The target is the ATP synthase epsilon chain from Alphaproteobacteria.

Target sequence: MADMITMDLVSPEKLLLSDEFEMVVLPGAEGDFGVLAGHSPVTSSLRPGVISIYEGDKEKERIFVNGGFAEISNDKLTVLAEEAVYVADLDRANLEQRIQDAREDEEDAKDDETRRRAAENRDHLQQLLDAMN

Starting minibinder sequence: MESEEEREKRREELQKLLDELIEIIDLADEEERREIFYKLMRVMELLKSGSEEVIEEFNELSREAQEFYERIRNR

Folding the sequences together gives this model.
Amino acid sequence: MADMITMDLVSPEKLLLSDEFEMVVLPGAEGDFGVLAGHSPVTSSLRPGVISIYEGDKEKERIFVNGGFAEISNDKLTVLAEEAVYVADLDRANLEQRIQDAREDEEDAKDDETRRRAAENRDHLQQLLDAMN
Amino acid sequence: MESEEEREKRREELQKLLDELIEIIDLADEEERREIFYKLMRVMELLKSGSEEVIEEFNELSREAQEFYERIRNR
Repeated sequence: MADMITMDLVSPEKLLLSDEFEMVVLPGAEGDFGVLAGHSPVTSSLRPGVISIYEGDKEKERIFVNGGFAEISNDKLTVLAEEAVYVADLDRANLEQRIQDAREDEEDAKDDETRRRAAENRDHLQQLLDAMN
Repeated sequence: MESEEEREKRREELQKLLDELIEIIDLADEEERREIFYKLMRVMELLKSGSEEVIEEFNELSREAQEFYERIRNR
């Protein structure tokens, strides 16, 4: 009797995560959705957000992804993301400092391209900080 | 116009490509893993689209992925 799903998480630089879980909640582009054994086949885009992995009623792990795709078929969940970071590895004080530095870079920028890159960095760092909440 | 049966067959073939590319990740070096990742991204886009507009891209991707798979696996 299979009440587990297999999850593979793939990024360009990170080794494949391949393990079995009871439930995974994904940040789908059209809203959060949960995947358990027996889920119907689907391919979904992911928005930047947190993948939540459960063992029973307990949230075992949280992984931030910066967008991507999820494919579910035959009790296998495949997630592709260009960035995947365990939330537990994030440091709030560090992120807050880097956000402030990015704000200063944006304010001090002398051309539109530099300012745009600083704003994108600030937004990315804010997404990571938000994932901790 | 593409029938529902033809669309379903393409979906199944794309799902097989996904599995095959994932199977060889552990055999790949760093540059090859990036190449696999971006091929996987193309597979996902085609799976989500479902449009017959992507038939040319599907054929090209299938050929590229199979050649890549054989090269890595036979090394």

All structures and outcomes described here are computational predictions, and none has been measured experimentally.

## Candidate 1: Y38->H and M44->I

On the binder's second helix, Y38 hydrogen-bonds to target E82, and M44 lies against target F69, A70, E71, T78 and L80. The predicted effect of Y38->H with M44->I on affinity is detrimental, so the starting design remains the current lead. H38 makes no lasting contact, I44 no longer reaches A70 or T78, and binder L47 loses target T43. Either the missing hydrogen bond or the shorter, branched isoleucine could be responsible.

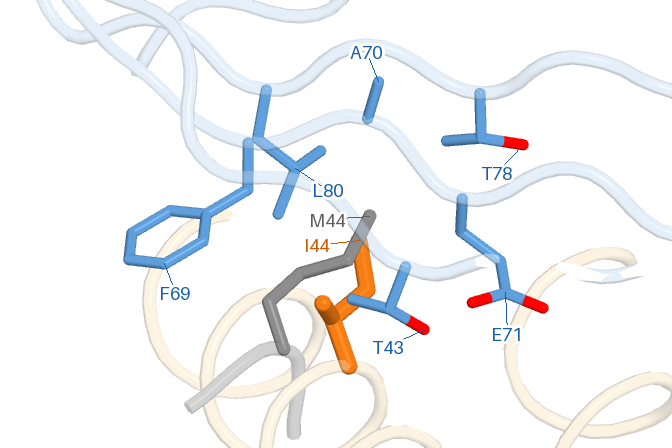
Binder substitution M44->I, with the old side chain in gray, the new one in orange, and target residues including F69, E71 and L80 in blue. Dashes in these pictures mark polar contacts in a single prediction; the description keeps to bonds found in a majority of the models.

## Candidate 2: R34->N and F37->L

In the second helix, binder R34 touches target P12 and forms a salt bridge with E13, while binder F37 covers target V10 to P12 and L80 to E82. With R34->N and F37->L, the interface is predicted to bind far worse. The binder cannot be placed reliably, perhaps because a charge pair and a broad aromatic contact disappear together.

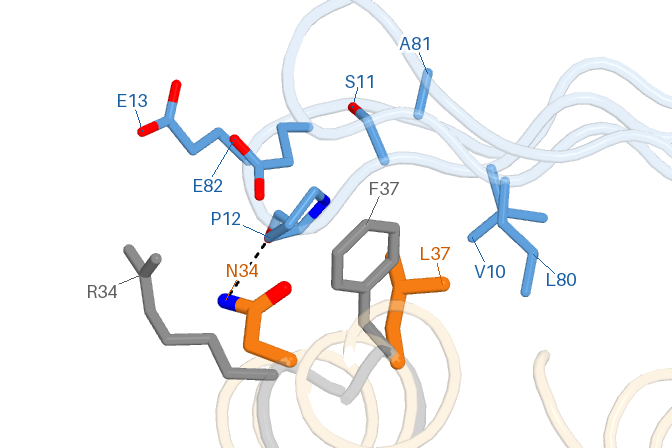
R34->N and F37->L beside target V10 to E13 and L80 to E82.

## Candidate 3: R11->K and M44->A

R11, on the binder's first helix, only grazes target T43, whereas binder M44 packs across the strands bearing target F69 and L80. Our model suggests that R11->K with M44->A greatly hinders recognition of the target. K11 has no stable partner, A44 retains only F69, and binder Q15 loses its hydrogen bond to target E71. Alanine probably leaves the methionine's space unfilled, although its effect is not isolated.

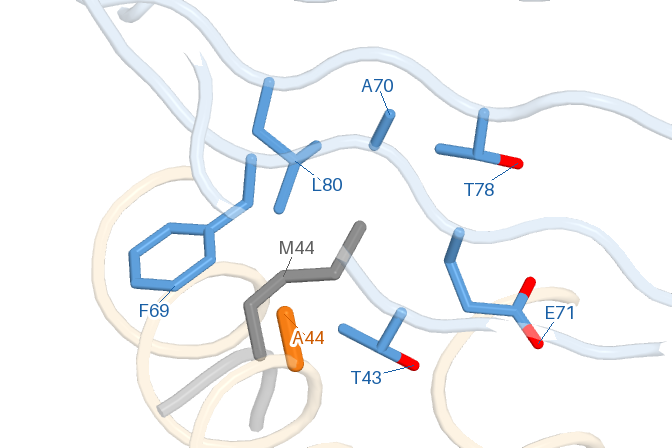
M44->A with target F69, A70, E71, T78 and L80.

## Candidate 4: Q15->A and E45->K

Binder Q15, in the first helix, hydrogen-bonds to target E71, and binder E45, in the second, rests on target F69. When binding is modelled for Q15->A with E45->K, the result is approximate parity with the current lead, which is retained. A15 skims target E71 and S73, K45 still meets F69, and binder Y38 loses its hydrogen bond to target E82. Neither these hydrogen bonds nor the negative charge at position 45 appears essential.

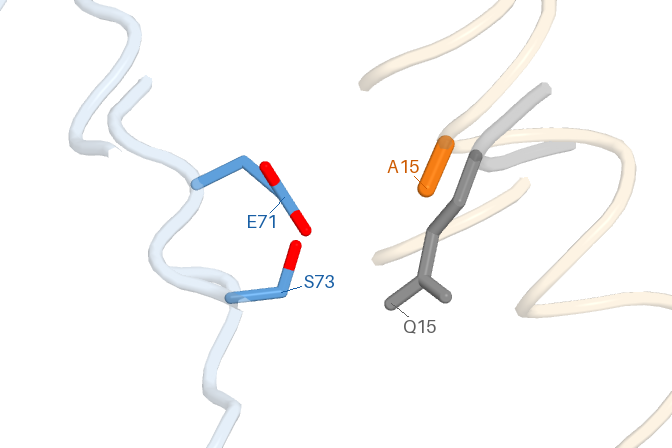
Q15->A near target E71 and S73.

## Candidate 5: L18->W and M44->Y

Binder L18, in the first helix, touches target E71 and T78, both of which binder M44 also reaches. In short, L18->W with M44->Y is expected to bind much worse. No dependable bound arrangement emerges. Two bulky rings directed at the same patch may prevent the helices from settling onto the target's strands.

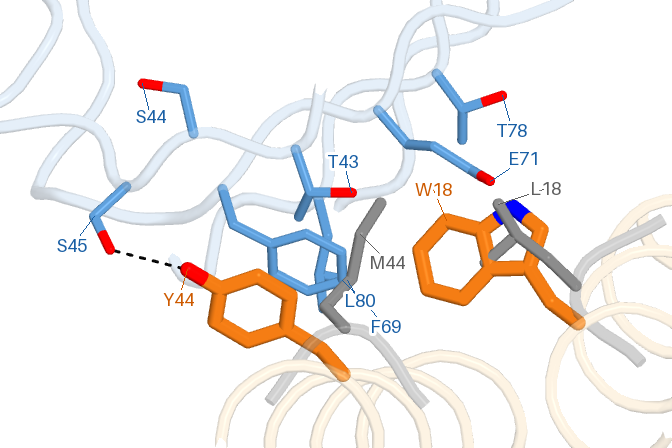
L18->W and M44->Y with target T43, F69, E71, T78 and L80.

## Candidate 6: L18->F and F37->Y

Binder L18 sits on target E71 and T78, and binder F37 spans the surface between target V10 and L80. The computed effect of L18->F with F37->Y on affinity is strongly detrimental. The complex is too uncertain for contacts to be assigned. Crowding at position 18 and burial of the tyrosine hydroxyl are both plausible causes.

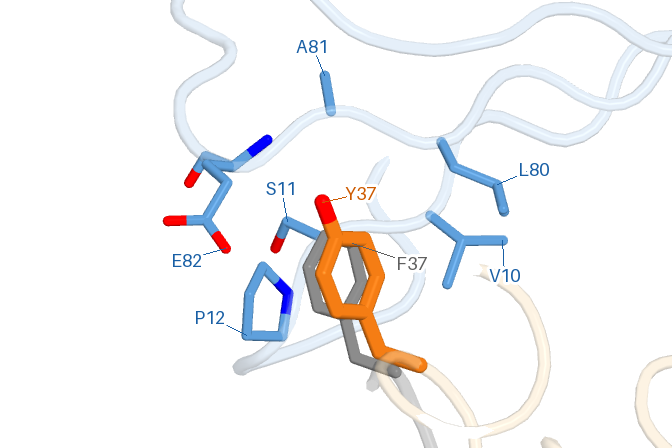
F37->Y among target V10 to P12 and L80 to E82.

## Candidate 7: R33->F and E45->Q

On the second helix, binder R33 scarcely reaches target P12, and binder E45 leans on target F69. With R33->F and E45->Q, the interface is predicted to bind better, and this candidate becomes the current lead. F33 lies across target V10, P12, E13 and K14, while Q45 keeps F69. The ring's added packing is the likelier explanation, though the two substitutions are not separated.

Elsewhere, binder R11 gains a hydrogen bond to target T43, and binder L14 and L18 pick up target E71 and L80, respectively. Binder Q15 loses its hydrogen bond to E71, and binder I25 and L40 ease away from target V10 and L80.

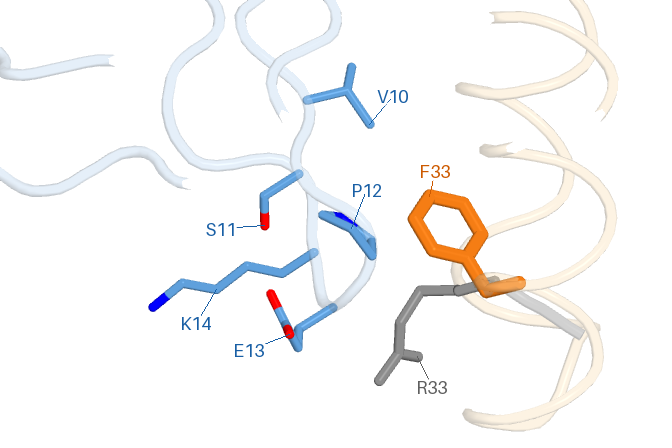
R33->F alongside target V10 to K14.

## Candidate 8: Q45->W and L47->R

Near the end of the second helix, binder Q45 contacts target F69, and binder L47 brushes target T43 and E71. Our model suggests that Q45->W with L47->R hinders recognition of the target. W45 stays on F69, and R47 forms a hydrogen bond with T43 and a salt bridge with E71. However, binder R11 loses its bond to T43, binder F33 loses target E13 and K14, and binder E30 approaches the like-charged E13. These costs may outweigh the new polar contacts.

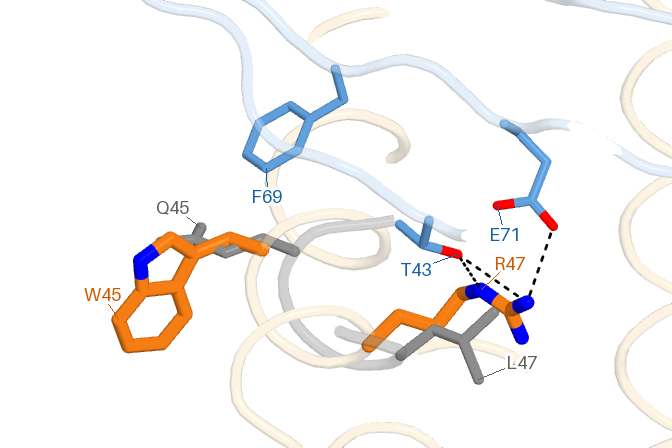
Q45->W and L47->R with target T43, F69 and E71.

## Candidate 9: L40->I and M44->Y

In the second helix, binder L40 lightly touches target L80, and binder M44 covers target F69 to E71 and L80. When binding is modelled for L40->I with M44->Y, the result is a large loss relative to the current lead. I40 packs against L80, and Y44 exchanges target A70 for T43. Despite some new contacts along the first helix, binder L14 and L18 both lose E71, and binder F33 loses target P12. The rigid tyrosine may shift the binder's seating, consistent with candidate 5.

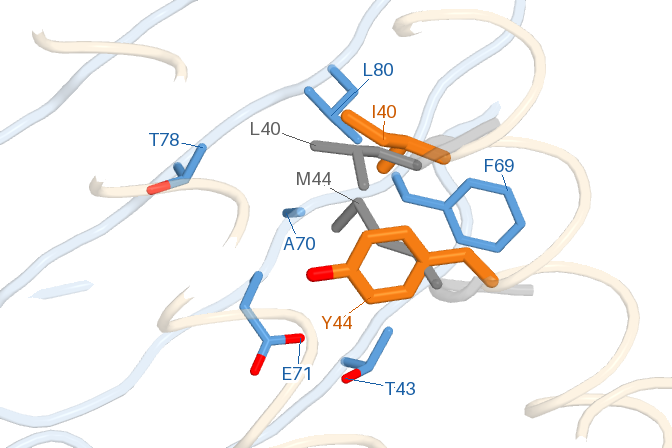
L40->I and M44->Y with target T43, F69, A70, E71 and L80.

## Candidate 10: L18->K and I22->V

Binder L18 contacts target E71, T78 and L80, and binder I22, one turn along, meets target D8 and L15. In short, L18->K with I22->V is expected to bind worse. K18 forms a salt bridge with E71 and a hydrogen bond to the target K76 backbone but leaves L80, while V22 only grazes D8. The polar gains probably fail to repay the lost nonpolar packing and the cost of stripping water from lysine.

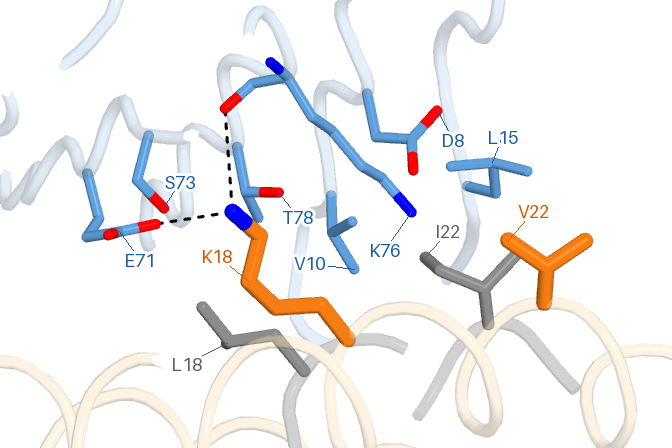
L18->K and I22->V with target D8, L15, E71, K76 and T78.

## Candidate 11: Q15->H and L18->M

Binder Q15 sits loosely near target E71, S73, K76 and T78, beside binder L18 on target E71, T78 and L80. No appreciable effect on affinity is expected from Q15->H with L18->M, and neither is carried forward. H15 hydrogen-bonds to E71, and M18 keeps T78 and L80, suggesting that a flexible nonpolar chain can replace leucine. Any gain may be offset as binder R11 loses its bond to target T43 and binder L14 leaves E71.

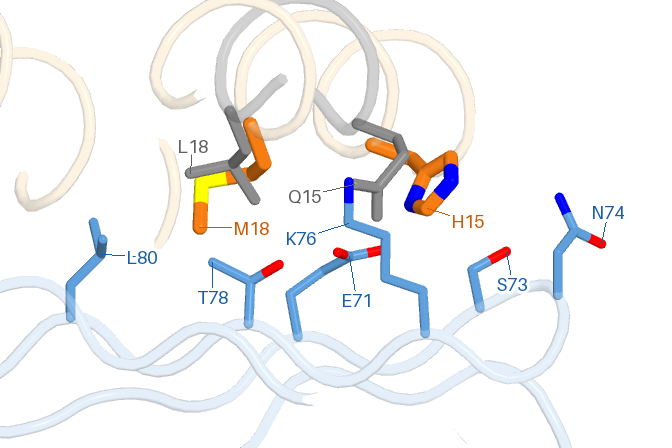
Q15->H and L18->M with target E71, S73, T78 and L80.

## Candidate 12: R11->D and F37->I

In the current lead, R11 hydrogen-bonds to target T43 and pairs with target E71, while binder F37 covers target V10 to P12, L80 and A81. With R11->D and F37->I, the interface is predicted to bind far worse. No trustworthy placement is found. Aspartate may repel E71, and isoleucine probably cannot span the surface that the ring covers.

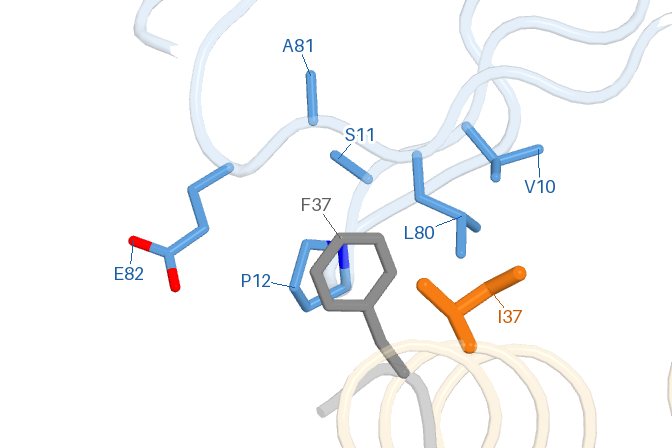
F37->I beside target V10, P12, L80 and A81.

## Candidate 13: L18->F and F37->L

Binder L18 and F37 both touch target L80, one from each helix, and this pair exchanges their side chains. Our model suggests that L18->F with F37->L severely hinders recognition of the target. The bound geometry is again unresolved. Since the composition is unchanged, the shape at each site appears to matter more than overall hydrophobicity.

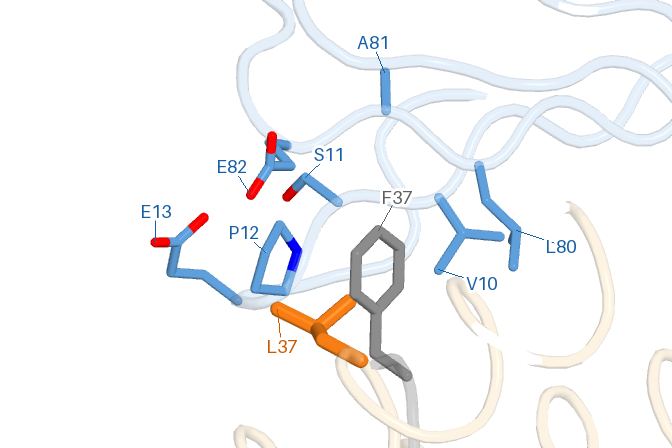
F37->L, with the variant superimposed on the earlier design's pose, near target V10 to E13 and L80 to E82.

## Candidate 14: R11->H and F33->A

Binder R11 engages target T43 and E71, and binder F33 covers target V10 and P12 to K14. When binding is modelled for R11->H with F33->A, the result is a loss relative to the current lead. H11 touches target P41 and V42 and hydrogen-bonds to E71, A33 keeps only target E13, and binder I25 loses target L15. This fits a useful role for the ring at position 33, but the lost salt bridge could also contribute.

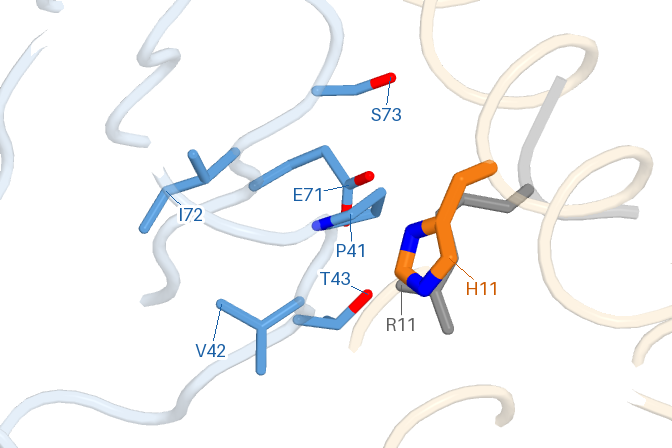
R11->H with target P41, V42, T43 and E71.

## Candidate 15: Q15->R and I25->V

Binder Q15 makes only glancing contact with target E71, S73, K76 and T78, and binder I25, further along the first helix, rests on target L15. In short, Q15->R with I25->V is expected to bind better, and both substitutions enter the current lead. R15 hydrogen-bonds to the backbone of E71 and K76, as well as to S73 and T78. V25 hardly reaches L15, while binder L21 gains target V10. Arginine's length and multiple hydrogen-bond donors probably suit this polar patch, although a contribution from valine cannot be excluded.

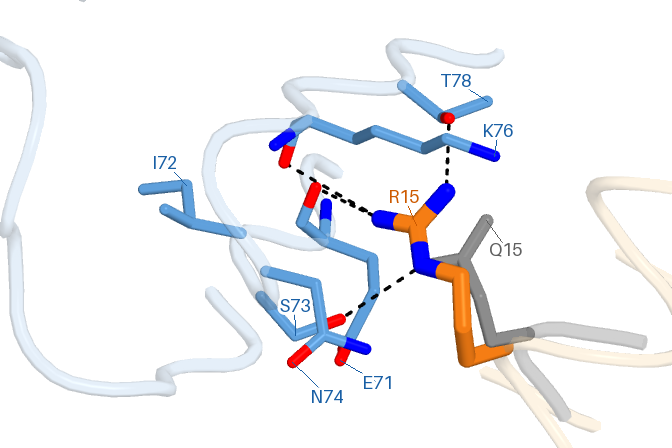
Q15->R with target E71, S73, K76 and T78.

## Candidate 16: R15->Q and M41->A

Binder R15 holds the network just described, and binder M41, in the second helix, lies on target F69 and L80 to E82. The predicted effect of R15->Q with M41->A on affinity is strongly detrimental. Q15 makes only marginal contacts, and A41 scarcely reaches F69 and L80. Each helix seems to lose a point of attachment.

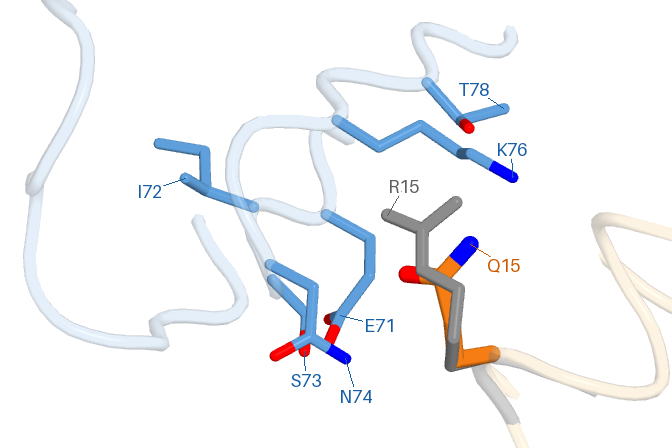
R15->Q near target E71, S73, K76 and T78.

## Candidate 17: V25->F and M41->I

Binder V25 just reaches target L15, whereas binder M41 extends over target F69, L80, A81 and E82. With V25->F and M41->I, the interface is predicted to bind worse. F25 gains packing against target K14 and L15, but I41 gives up A81 and E82, and binder F33 loses target E13. The added ring apparently does not compensate for isoleucine's shorter reach, and may itself disturb F33.

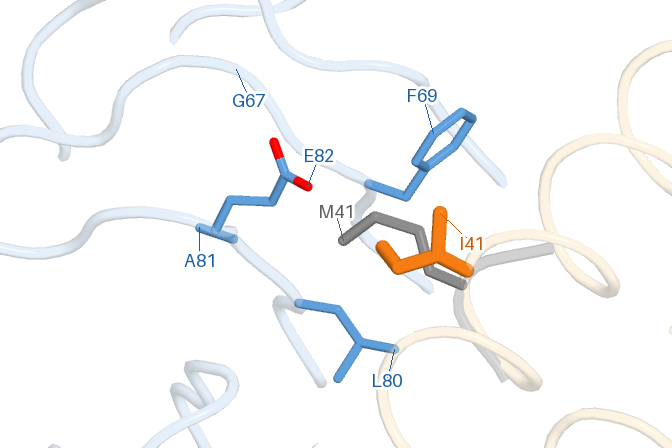
M41->I with target F69, L80, A81 and E82.

## Candidate 18: R15->Q and M41->L

Binder R15 bonds to target E71, S73, K76 and T78, and binder M41 bridges target F69 and L80 to E82. Our model suggests that R15->Q with M41->L hinders recognition of the target. Q15 again lacks the hydrogen bonds, while L41 retains F69, L80 and E82. The loss is smaller than for candidate 16, which differs only at position 41, so leucine is favored over alanine there, probably because it preserves more packing.

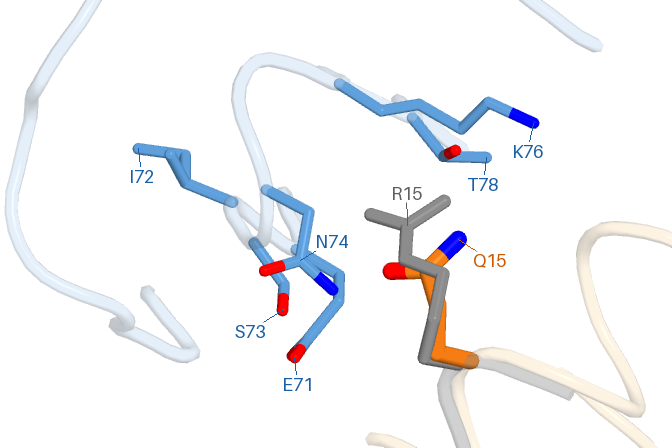
R15->Q beside target E71 to N74, K76 and T78.

## Candidate 19: I22->T and F37->I

Binder I22 contacts target D8 and L15, and binder F37 links target V10, S11 and P12 with L80 and A81. When binding is modelled for I22->T with F37->I, the result is a large loss relative to the current lead. T22 only skims target D8, L15 and S18. I37 keeps V10 to P12 but loses L80 and A81, and binder L18 also leaves L80. This supports the inference that the ring serves to span both target segments, though weaker packing at position 22 may add to the loss.

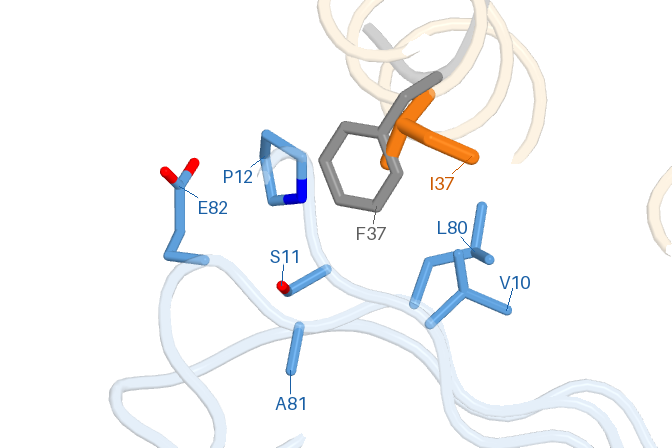
F37->I with target V10 to P12 and L80 to E82.

## The resulting design and the target's preferences

The best design overall is candidate 15, which carries Q15->R, I25->V, R33->F and E45->Q. It is predicted to bind far better than the starting design, and its interface is modelled with confidence.

Final sequence: MESEEEREKRREELRKLLDELIEIVDLADEEEFREIFYKLMRVMQLLKSGSEEVIEEFNELSREAQEFYERIRNR

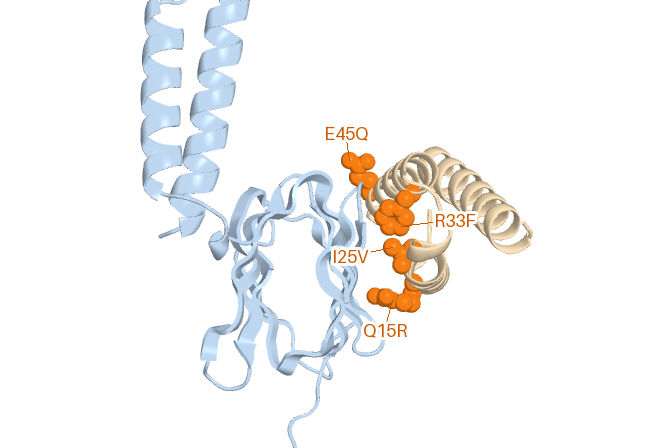
The whole final complex, with the target in pale blue, the binder in pale orange, and side chains that differ from the start as orange spheres.

The predictions favor a closely fitted nonpolar core over target V10, F69 and L80, carried by binder positions 18, 37, 41 and 44. Because substitutions come in pairs, most preferences for single positions are inferences. Position 37 favors phenylalanine, as every candidate with leucine, isoleucine or tyrosine there fares far worse. Positions 41 and 44 favor long, flexible methionine, and position 18 accepts leucine or methionine. Next to this core, isoleucine at 22 maintains contact with target D8 and L15.

Around the core, the predictions favor phenylalanine at 33 over the target's P12 and E13 loop, and arginine at 15 to bond with the target's backbone and with S73 and T78. The final design also keeps binder R11 against target E71, salt bridges from binder D19 and R34 to target K76 and E13, and a hydrogen bond from binder Y38 to target E82. Position 45 appears more permissive, since every side chain tried there still meets target F69.

The changes to avoid are aromatic rings at 18 or 44, alanine or isoleucine at 41 or 44, smaller side chains at 22, and probably an acid at 11. New salt bridges to target E71 from positions 18 and 47 both accompany weaker predicted binding, so added polar contacts appear most useful when they leave the existing packing intact.